# Nanobody variants against DsrE

The target is the sulfur reduction protein DsrE from Euzebya.

Target sequence: MRTTVLLSAGDCWPLHLSALLSQKGEEVTVVLLDRGADLARPAHPSNDRVATALAAGAAVLVDTDALRRRGIPPTAVADGIKPTDIPSVGDLLVDATDKAVWL

Starting nanobody, numbered sequentially along the chain: DVQLVESGGGLVQAGGSLRLSCAASGFTISDDLMYWGRQAPGKGREWVSGINSGDGMTAYASSVKGRFTISRDNAKNTLYLQMNNLKPEDTALYYCARLPPGELFWNYWGQGTQVTVSS

The two are predicted to dock like this:
């Protein structure tokens, strides 16, 4: 089961859900968009939630245009989070995703 | 219930134009992320273009940027893809899709509309 979580509102609870799904054996990809890009900062209060999702085997990606719009330099992105862009997220959704949720 | 019906495909010579339509029923297209994908014979699916809910911000795959334009007509609840300067590599089955916010949504790919570009 390949599940993509688009996280745009900036709440951290979907990271906990993503970790649980990964522990149950789902192939989970979390994409940080818009306000969700704030979760990419290592100093963010919810940084441990990102680390937990990564440790559970979820992939965590961040839209580089969202980083730019929010004034987050690429050097201020937490370890383990990989860059992406909207066309790549589109390809993920159409070719590598069985279920999606946009939060 | 929810239905997406693609149309407007056909055979066209390279350099030509087509406009694809995606008629939606059972939901309001301006509430959802809407997008076009395509699949060439024997290849994986490729994302083509999307239009965001609300503000209608658009995005395009690099292979089509500048040639294709996504749009929607909310009064007709219809999504469009204007395809100009078509190339043989644009030959594919084209389909539309939605992603409603706040819902877990199973990816479902309908029948689509065939576009064939001859050289």
């Amino acid at each position: 089961m390949r599940t993509t979580v688009l996280l745009s509102a900036g709440d951290c609870w979907p990271l906990h859900l993503s970790a649980l799904l990964s522990q149950k054996g789902e192939e989970v990809t979390v994409v940080l968009l818009d306000r969700g890009a704030d979760l990419a900062r290592p100093a963010h209060p919810s940084n441990d939630r990102v680390a937990t999702a990564l440790a559970a085997g979820a992939a965590v990606l961040v839209d580089t245009d969202a980083l730019r719009r929010r004034g987050i330099p690429p050097t201020a992105v937490a370890d383990g989070i990989k860059p992406t862009d909207i066309p790549s997220v589109g390809d993920l959704l159409v070719d590598a995703t069985d279920k999606a949720v946009w939060l | 219930d929810v239905q997406l019906v693609e149309s407007g495909g056909g055979l066209v010579q390279a350099g030509g134009s087509l406009r694809l339509s995606c008629a939606a029923s059972g939901f309001t297209i301006s509430d959802d992320l809407m997008y076009w994908g395509r699949q060439a014979p024997g290849k994986g699916r490729e994302w083509v273009s999307g239009i965001n809910s609300g503000d209608g911000m658009t995005a395009y795959a690099s292979s089509v940027k500048g040639r294709f334009t996504i749009s929607r007509d909310n009064a007709k609840n219809t999504l469009y893809l204007q395809m100009n300067n078509l190339k043989p590599e644009d030959t594919a089955l084209y389909y539309c899709a939605r992603l409603p916010p706040g819902e877990l949504f199973w990816n479902y790919w309908g029948q689509g509309t065939q576009v064939t570009v001859s050289s």

The structures and binding effects described here were all predicted by computation, and none was measured.

## CDR3 and the target's C-terminal strand

The first mutant, L104->S with W106->Y, was predicted to be harmless but no better, so the start remained the parent, the design to beat. Binder L104 had rested against target K99, which serine only grazed. Tyrosine kept the tryptophan's contacts with target M1 and K99 but lost D98. Neither original side chain seemed essential.

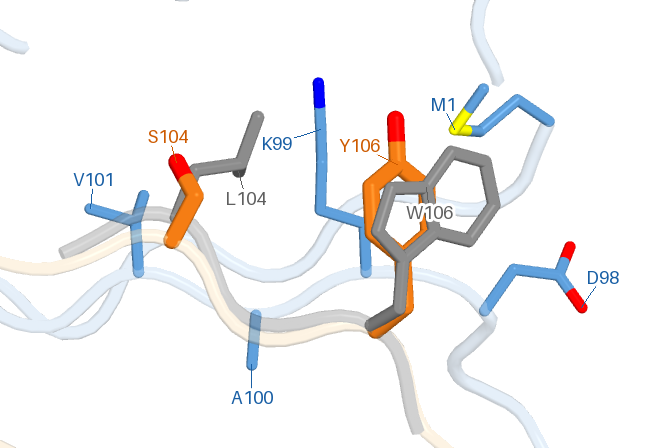
L104->S and W106->Y beside target M1 and D98 to V101, with old side chains gray, new ones orange and target residues blue. Here and below, any dashes link polar atoms that lie close in one sampled model; a bond that most other predictions lack is treated as absent in the text.

Pairing L104->I with F105->S was predicted to be very harmful. In the parent, L104 touched target K99 and F105 made a backbone hydrogen bond with target A100. The mutant could not be placed reliably on the target, and those contacts did not explain why.

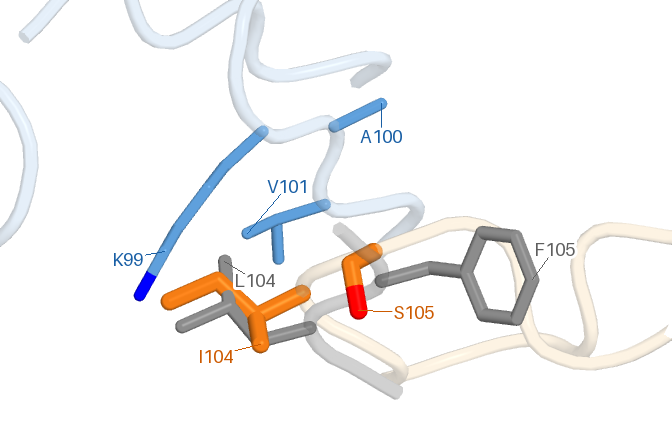
L104->I and F105->S near target K99, A100 and V101.

P101->R with F105->S was predicted to be helpful and became the parent. Arginine kept proline's packing against target W102 and added a hydrogen bond to target S8. Serine retained the bond to target A100, which uses only main-chain atoms. Arginine's longer polar reach was a plausible source of the gain, though the swaps were not separated.

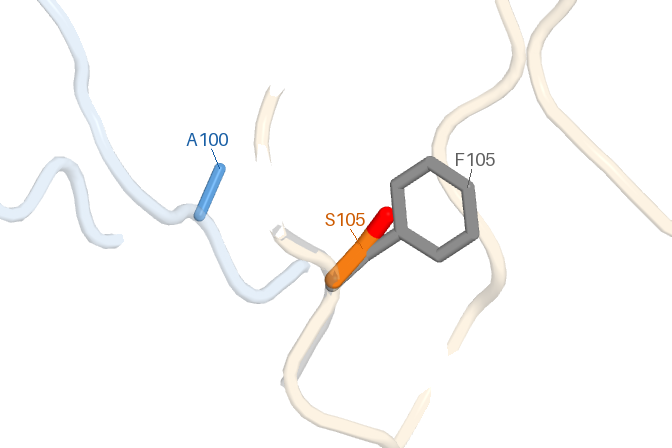
F105->S beside target A100.

R101->N plus N107->G came out as very harmful in the prediction, with no dependable binding mode. Besides R101's contacts, it put at risk binder N107's hydrogen bonds to the backbone of target L93, T97 and D98. Glycine lacks the side-chain amide that reached the first two, and asparagine at 101 is much shorter than arginine.

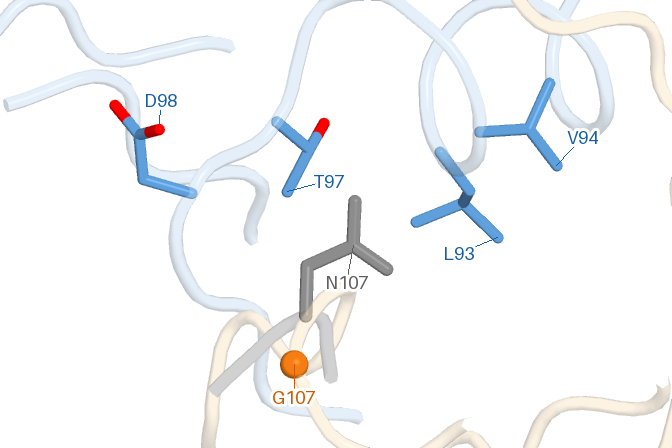
N107->G overlaid on the parent's pose, with target L93, V94, T97 and D98.

The P100->Y and E103->M mutant was predicted to be harmful. Binder Y100 gained a backbone bond with target W102, which proline had only brushed, while position 103 stayed marginal to target A100 and V101. Elsewhere, binder L104 gained packing on target A100 and binder R45 lost it on target D95. These mixed changes gave no clear reason for the decline.

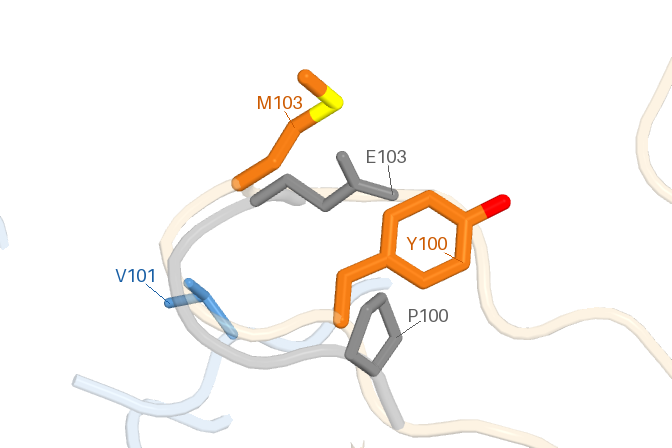
P100->Y and E103->M near target V101.

## CDR1, CDR2 and CDR3 across the helix and strand

For A59->D with L104->N, the predicted effect was very harmful, and no convincing complex formed. Binder A59 had sat at the edge of target I86, and binder L104 against target K99. A carboxylate beside isoleucine may have been costly, since it would shed water without finding a charged partner.

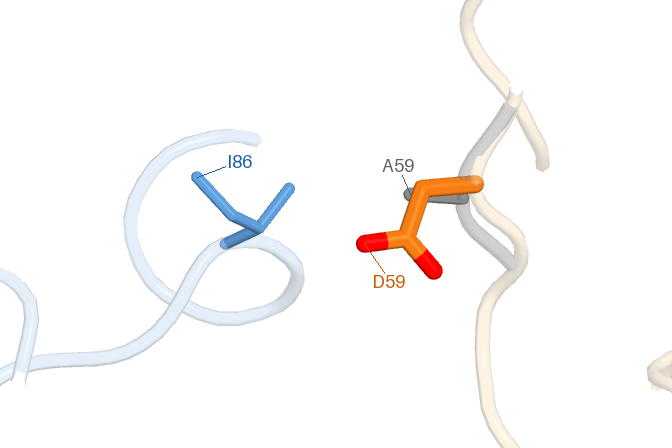
A59->D next to target I86.

Combining Y35->S and N107->D was predicted to be strongly harmful, leaving the nanobody's placement uncertain. Serine removed the ring that had covered target V94. Aspartate resembles asparagine in shape, but its charged side chain cannot donate hydrogen bonds, so it probably suited the backbone carbonyls of target L93 and T97 poorly.

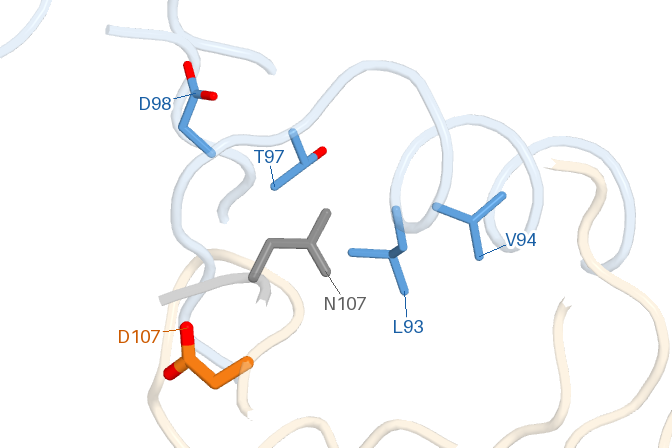
N107->D overlaid on the parent's pose, with target L93, V94, T97 and D98.

R101->P together with N107->D was also predicted to be very harmful. No reliable arrangement emerged even with binder Y35 intact. Proline could not supply arginine's bond to target S8, but the starting design had docked with proline there, which cast more suspicion on the aspartate.

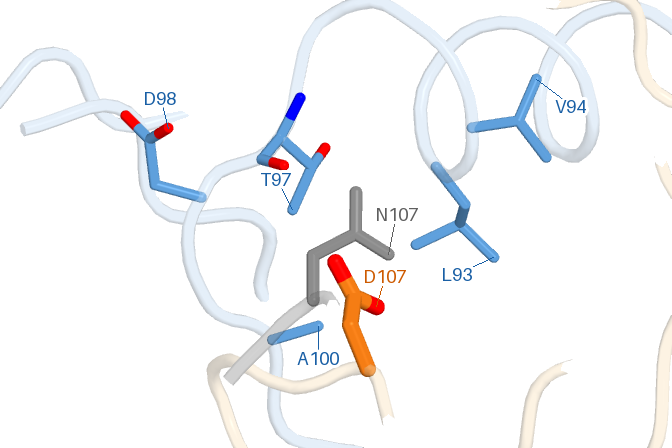
N107->D overlaid on the parent's pose, with target L93, V94, T97, D98 and A100.

Y35->V with L99->F was predicted to do severe harm, and its docking was unresolved. Binder L99 had nestled among target L6, A100 and W102, where a rigid phenyl ring might not fit. Valine at 35 might equally have fallen short of target V94. Staying hydrophobic was apparently not enough.

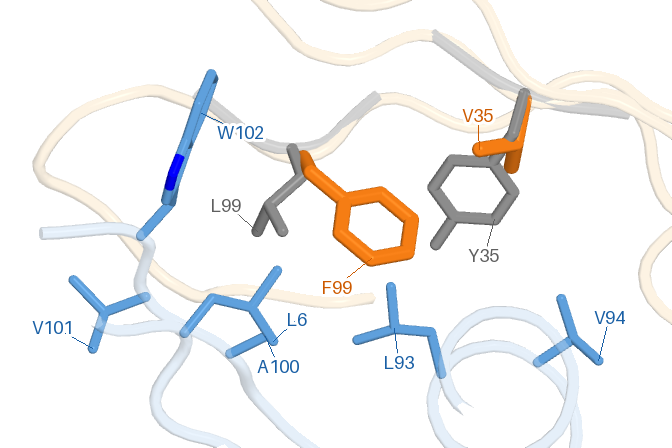
Y35->V and L99->F overlaid on the parent's pose, with target L6, L93, V94 and A100 to W102.

The prediction for S53->G plus R101->P was very harmful, without a trustworthy pose. Both original residues had leaned on target W102, so changing them together may have left its indole ring poorly supported. Glycine could also have loosened CDR2.

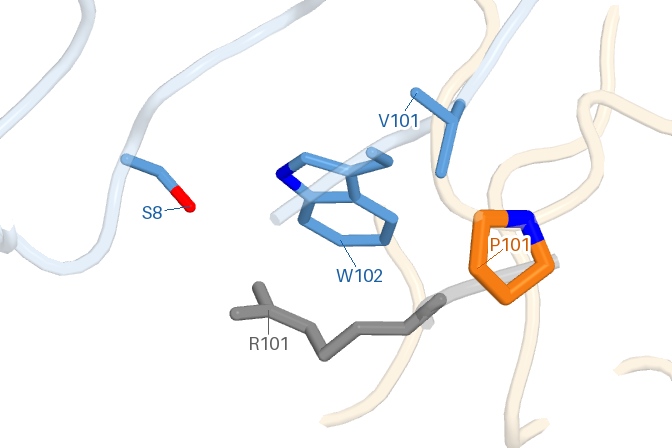
R101->P overlaid on the parent's pose, with target S8, V101 and W102.

## CDR3 along target D98 to W102

R101->P with W106->Y was predicted to be harmless, with no gain to carry forward. Proline still met target W102 but lacked the bond to target S8, and tyrosine kept target K99 while giving up M1 and D98. That bond therefore looked dispensable, and R101->P alone seemed unlikely to explain the earlier losses.

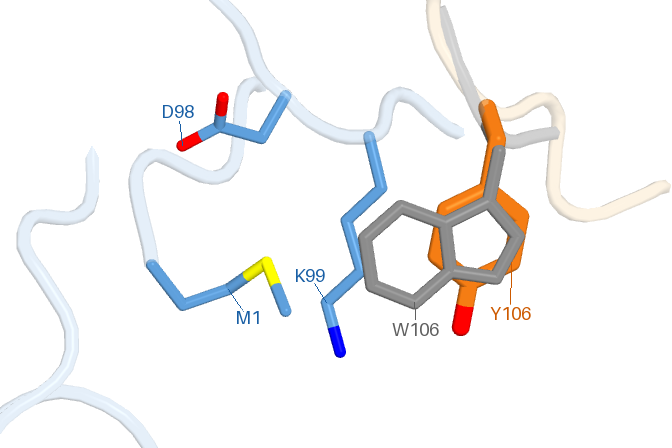
W106->Y beside target M1, D98 and K99.

Swapping S105->V and W106->N was predicted to be helpful, and both entered the parent. Valine preserved the backbone bond with target A100, and binder L104 gained packing on that residue. Asparagine only skimmed target D98 and K99, abandoning tryptophan's broader contact. Valine's preference for extended strands may have steadied the pairing, although either swap could have contributed.

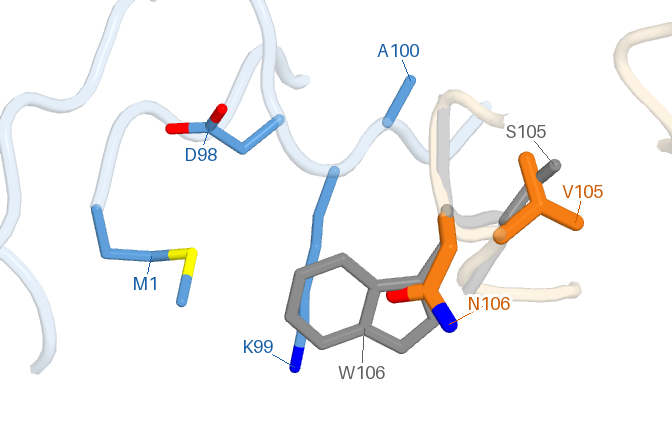
S105->V and W106->N near target M1, D98, K99 and A100.

V105->F with N107->E was predicted to be very harmful. The nanobody shifted, and F105 lay against target T3 and K99 instead of bonding to target A100. Glutamate lost all of asparagine's hydrogen bonds, and binder L104 came away from target K99 and A100. Since F105 had paired normally in the starting design, the longer, charged residue at 107 was the likelier cause.

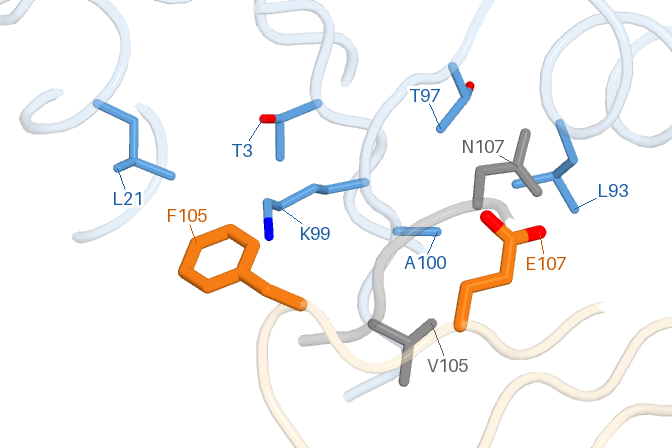
V105->F and N107->E, with the parent overlaid on the mutant's pose, near target T3, L21, L93, T97, K99 and A100.

## CDR2 and its neighboring loops

The S53->F and L104->I mutant was predicted to be very helpful and became the parent. Where serine had touched target W102, phenylalanine packed against target I86 and L93, plausibly burying a hydrophobic stretch of helix. Isoleucine kept target K99 and V101 but lost A100.

The surroundings adjusted too. Binder D55 gained a backbone hydrogen bond to target D34, binder N107 bonded to the backbone of target V94, and binder L99 traded target L6 for L93, while binder R45 released target D95. Both swaps from the second mutant had now appeared in improved designs, suggesting that their effects depended on context.

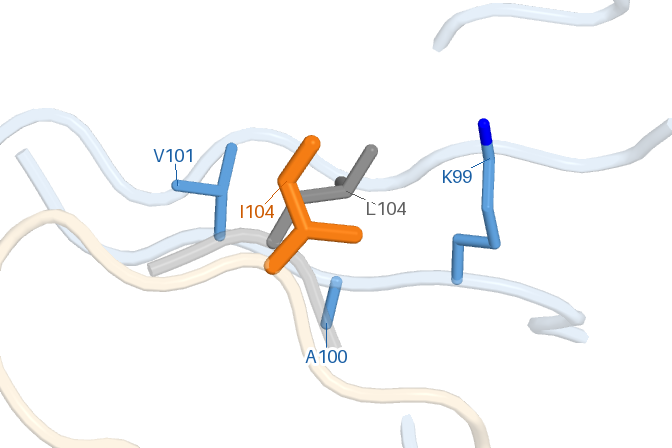
L104->I beside target K99, A100 and V101.

F53->V plus G54->V was predicted to be very harmful. Neither valine held a consistent target contact, whereas phenylalanine had covered target I86 and L93 and glycine had skirted target D34 and R69. Binder D55 lost target D34, and binder L99 returned from target L93 to L6. This reversal supported a role for the ring, though replacing glycine might also have strained the loop.

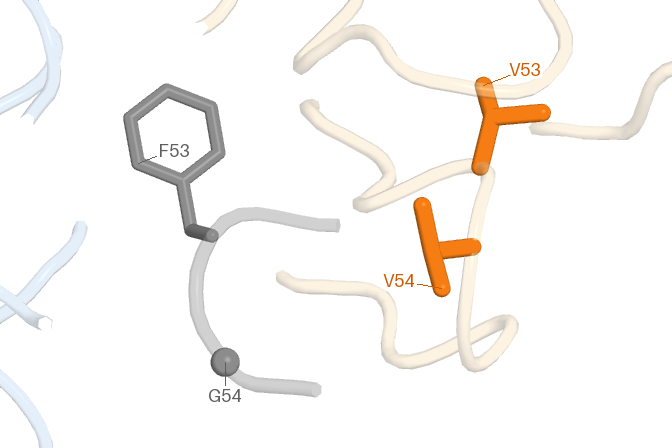
F53->V and G54->V, with the parent overlaid on the mutant's pose and no target residue close enough to draw.

Introducing D32->Y and R101->Y was predicted to be severely harmful and left no credible complex. Binder D32 had lightly touched target W102, while R101 packed on it and, in this parent, bonded to the backbone of target L103. Two added rings may have crowded that tryptophan.

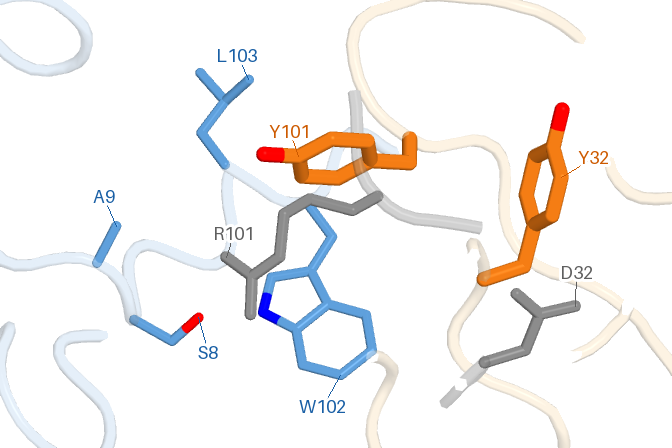
D32->Y and R101->Y near target S8, A9, W102 and L103.

L99->D with N107->P was predicted to be very harmful, with no settled binding mode. Aspartate put a charge where leucine had packed against target L93 and A100. Proline has neither a side-chain amide nor a backbone NH, so it probably could not reproduce asparagine's bonds to target L93, V94, T97 and D98.

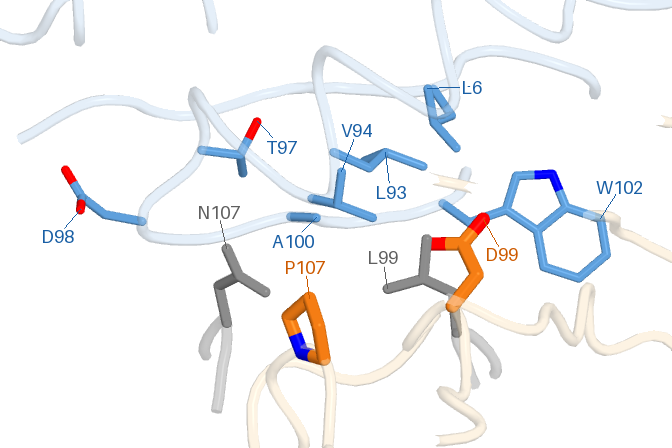
L99->D and N107->P overlaid on the parent's pose, with target L6, L93, V94, T97, D98, A100 and W102.

## The whole interface

The best design carried S53->F, P101->R, L104->I, F105->V and W106->N. It was predicted to bind far better than the start, with a confidently modelled interface.

Final sequence: DVQLVESGGGLVQAGGSLRLSCAASGFTISDDLMYWGRQAPGKGREWVSGINFGDGMTAYASSVKGRFTISRDNAKNTLYLQMNNLKPEDTALYYCARLPRGEIVNNYWGQGTQVTVSS

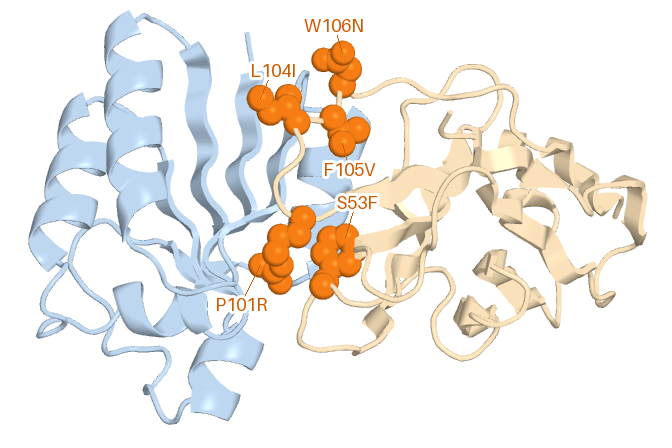
The final complex, with the target pale blue, the binder pale orange and side chains that differ from the start as orange spheres.

The predictions favor a CDR3 that pairs with the target's terminal strand, joining the backbones of binder G102, V105 and N107 to target W102, A100 and D98, respectively. Asparagine looks especially valuable at 107, where its amide also bonds to the end of the target helix. Every mutant replacing it fared far worse, although each carried another swap.

They also favor hydrophobic cover for that helix: binder F53 on target I86 and L93, binder Y35 on target L93 and V94, and a leucine at binder 99 between target L93 and A100. Framework R45, W47 and W109 pack around target V94 too, but were never varied. Binder positions 101 and 104 to 106 accept more variety, depending on their partners, with R101, I104, V105 and N106 the preferred set.

The modelled results argue against acidic residues at binder 59, 99 or 107, smaller side chains at 35 or 53, and added aromatic bulk around target W102, with the caution that all of these lessons rest on paired swaps.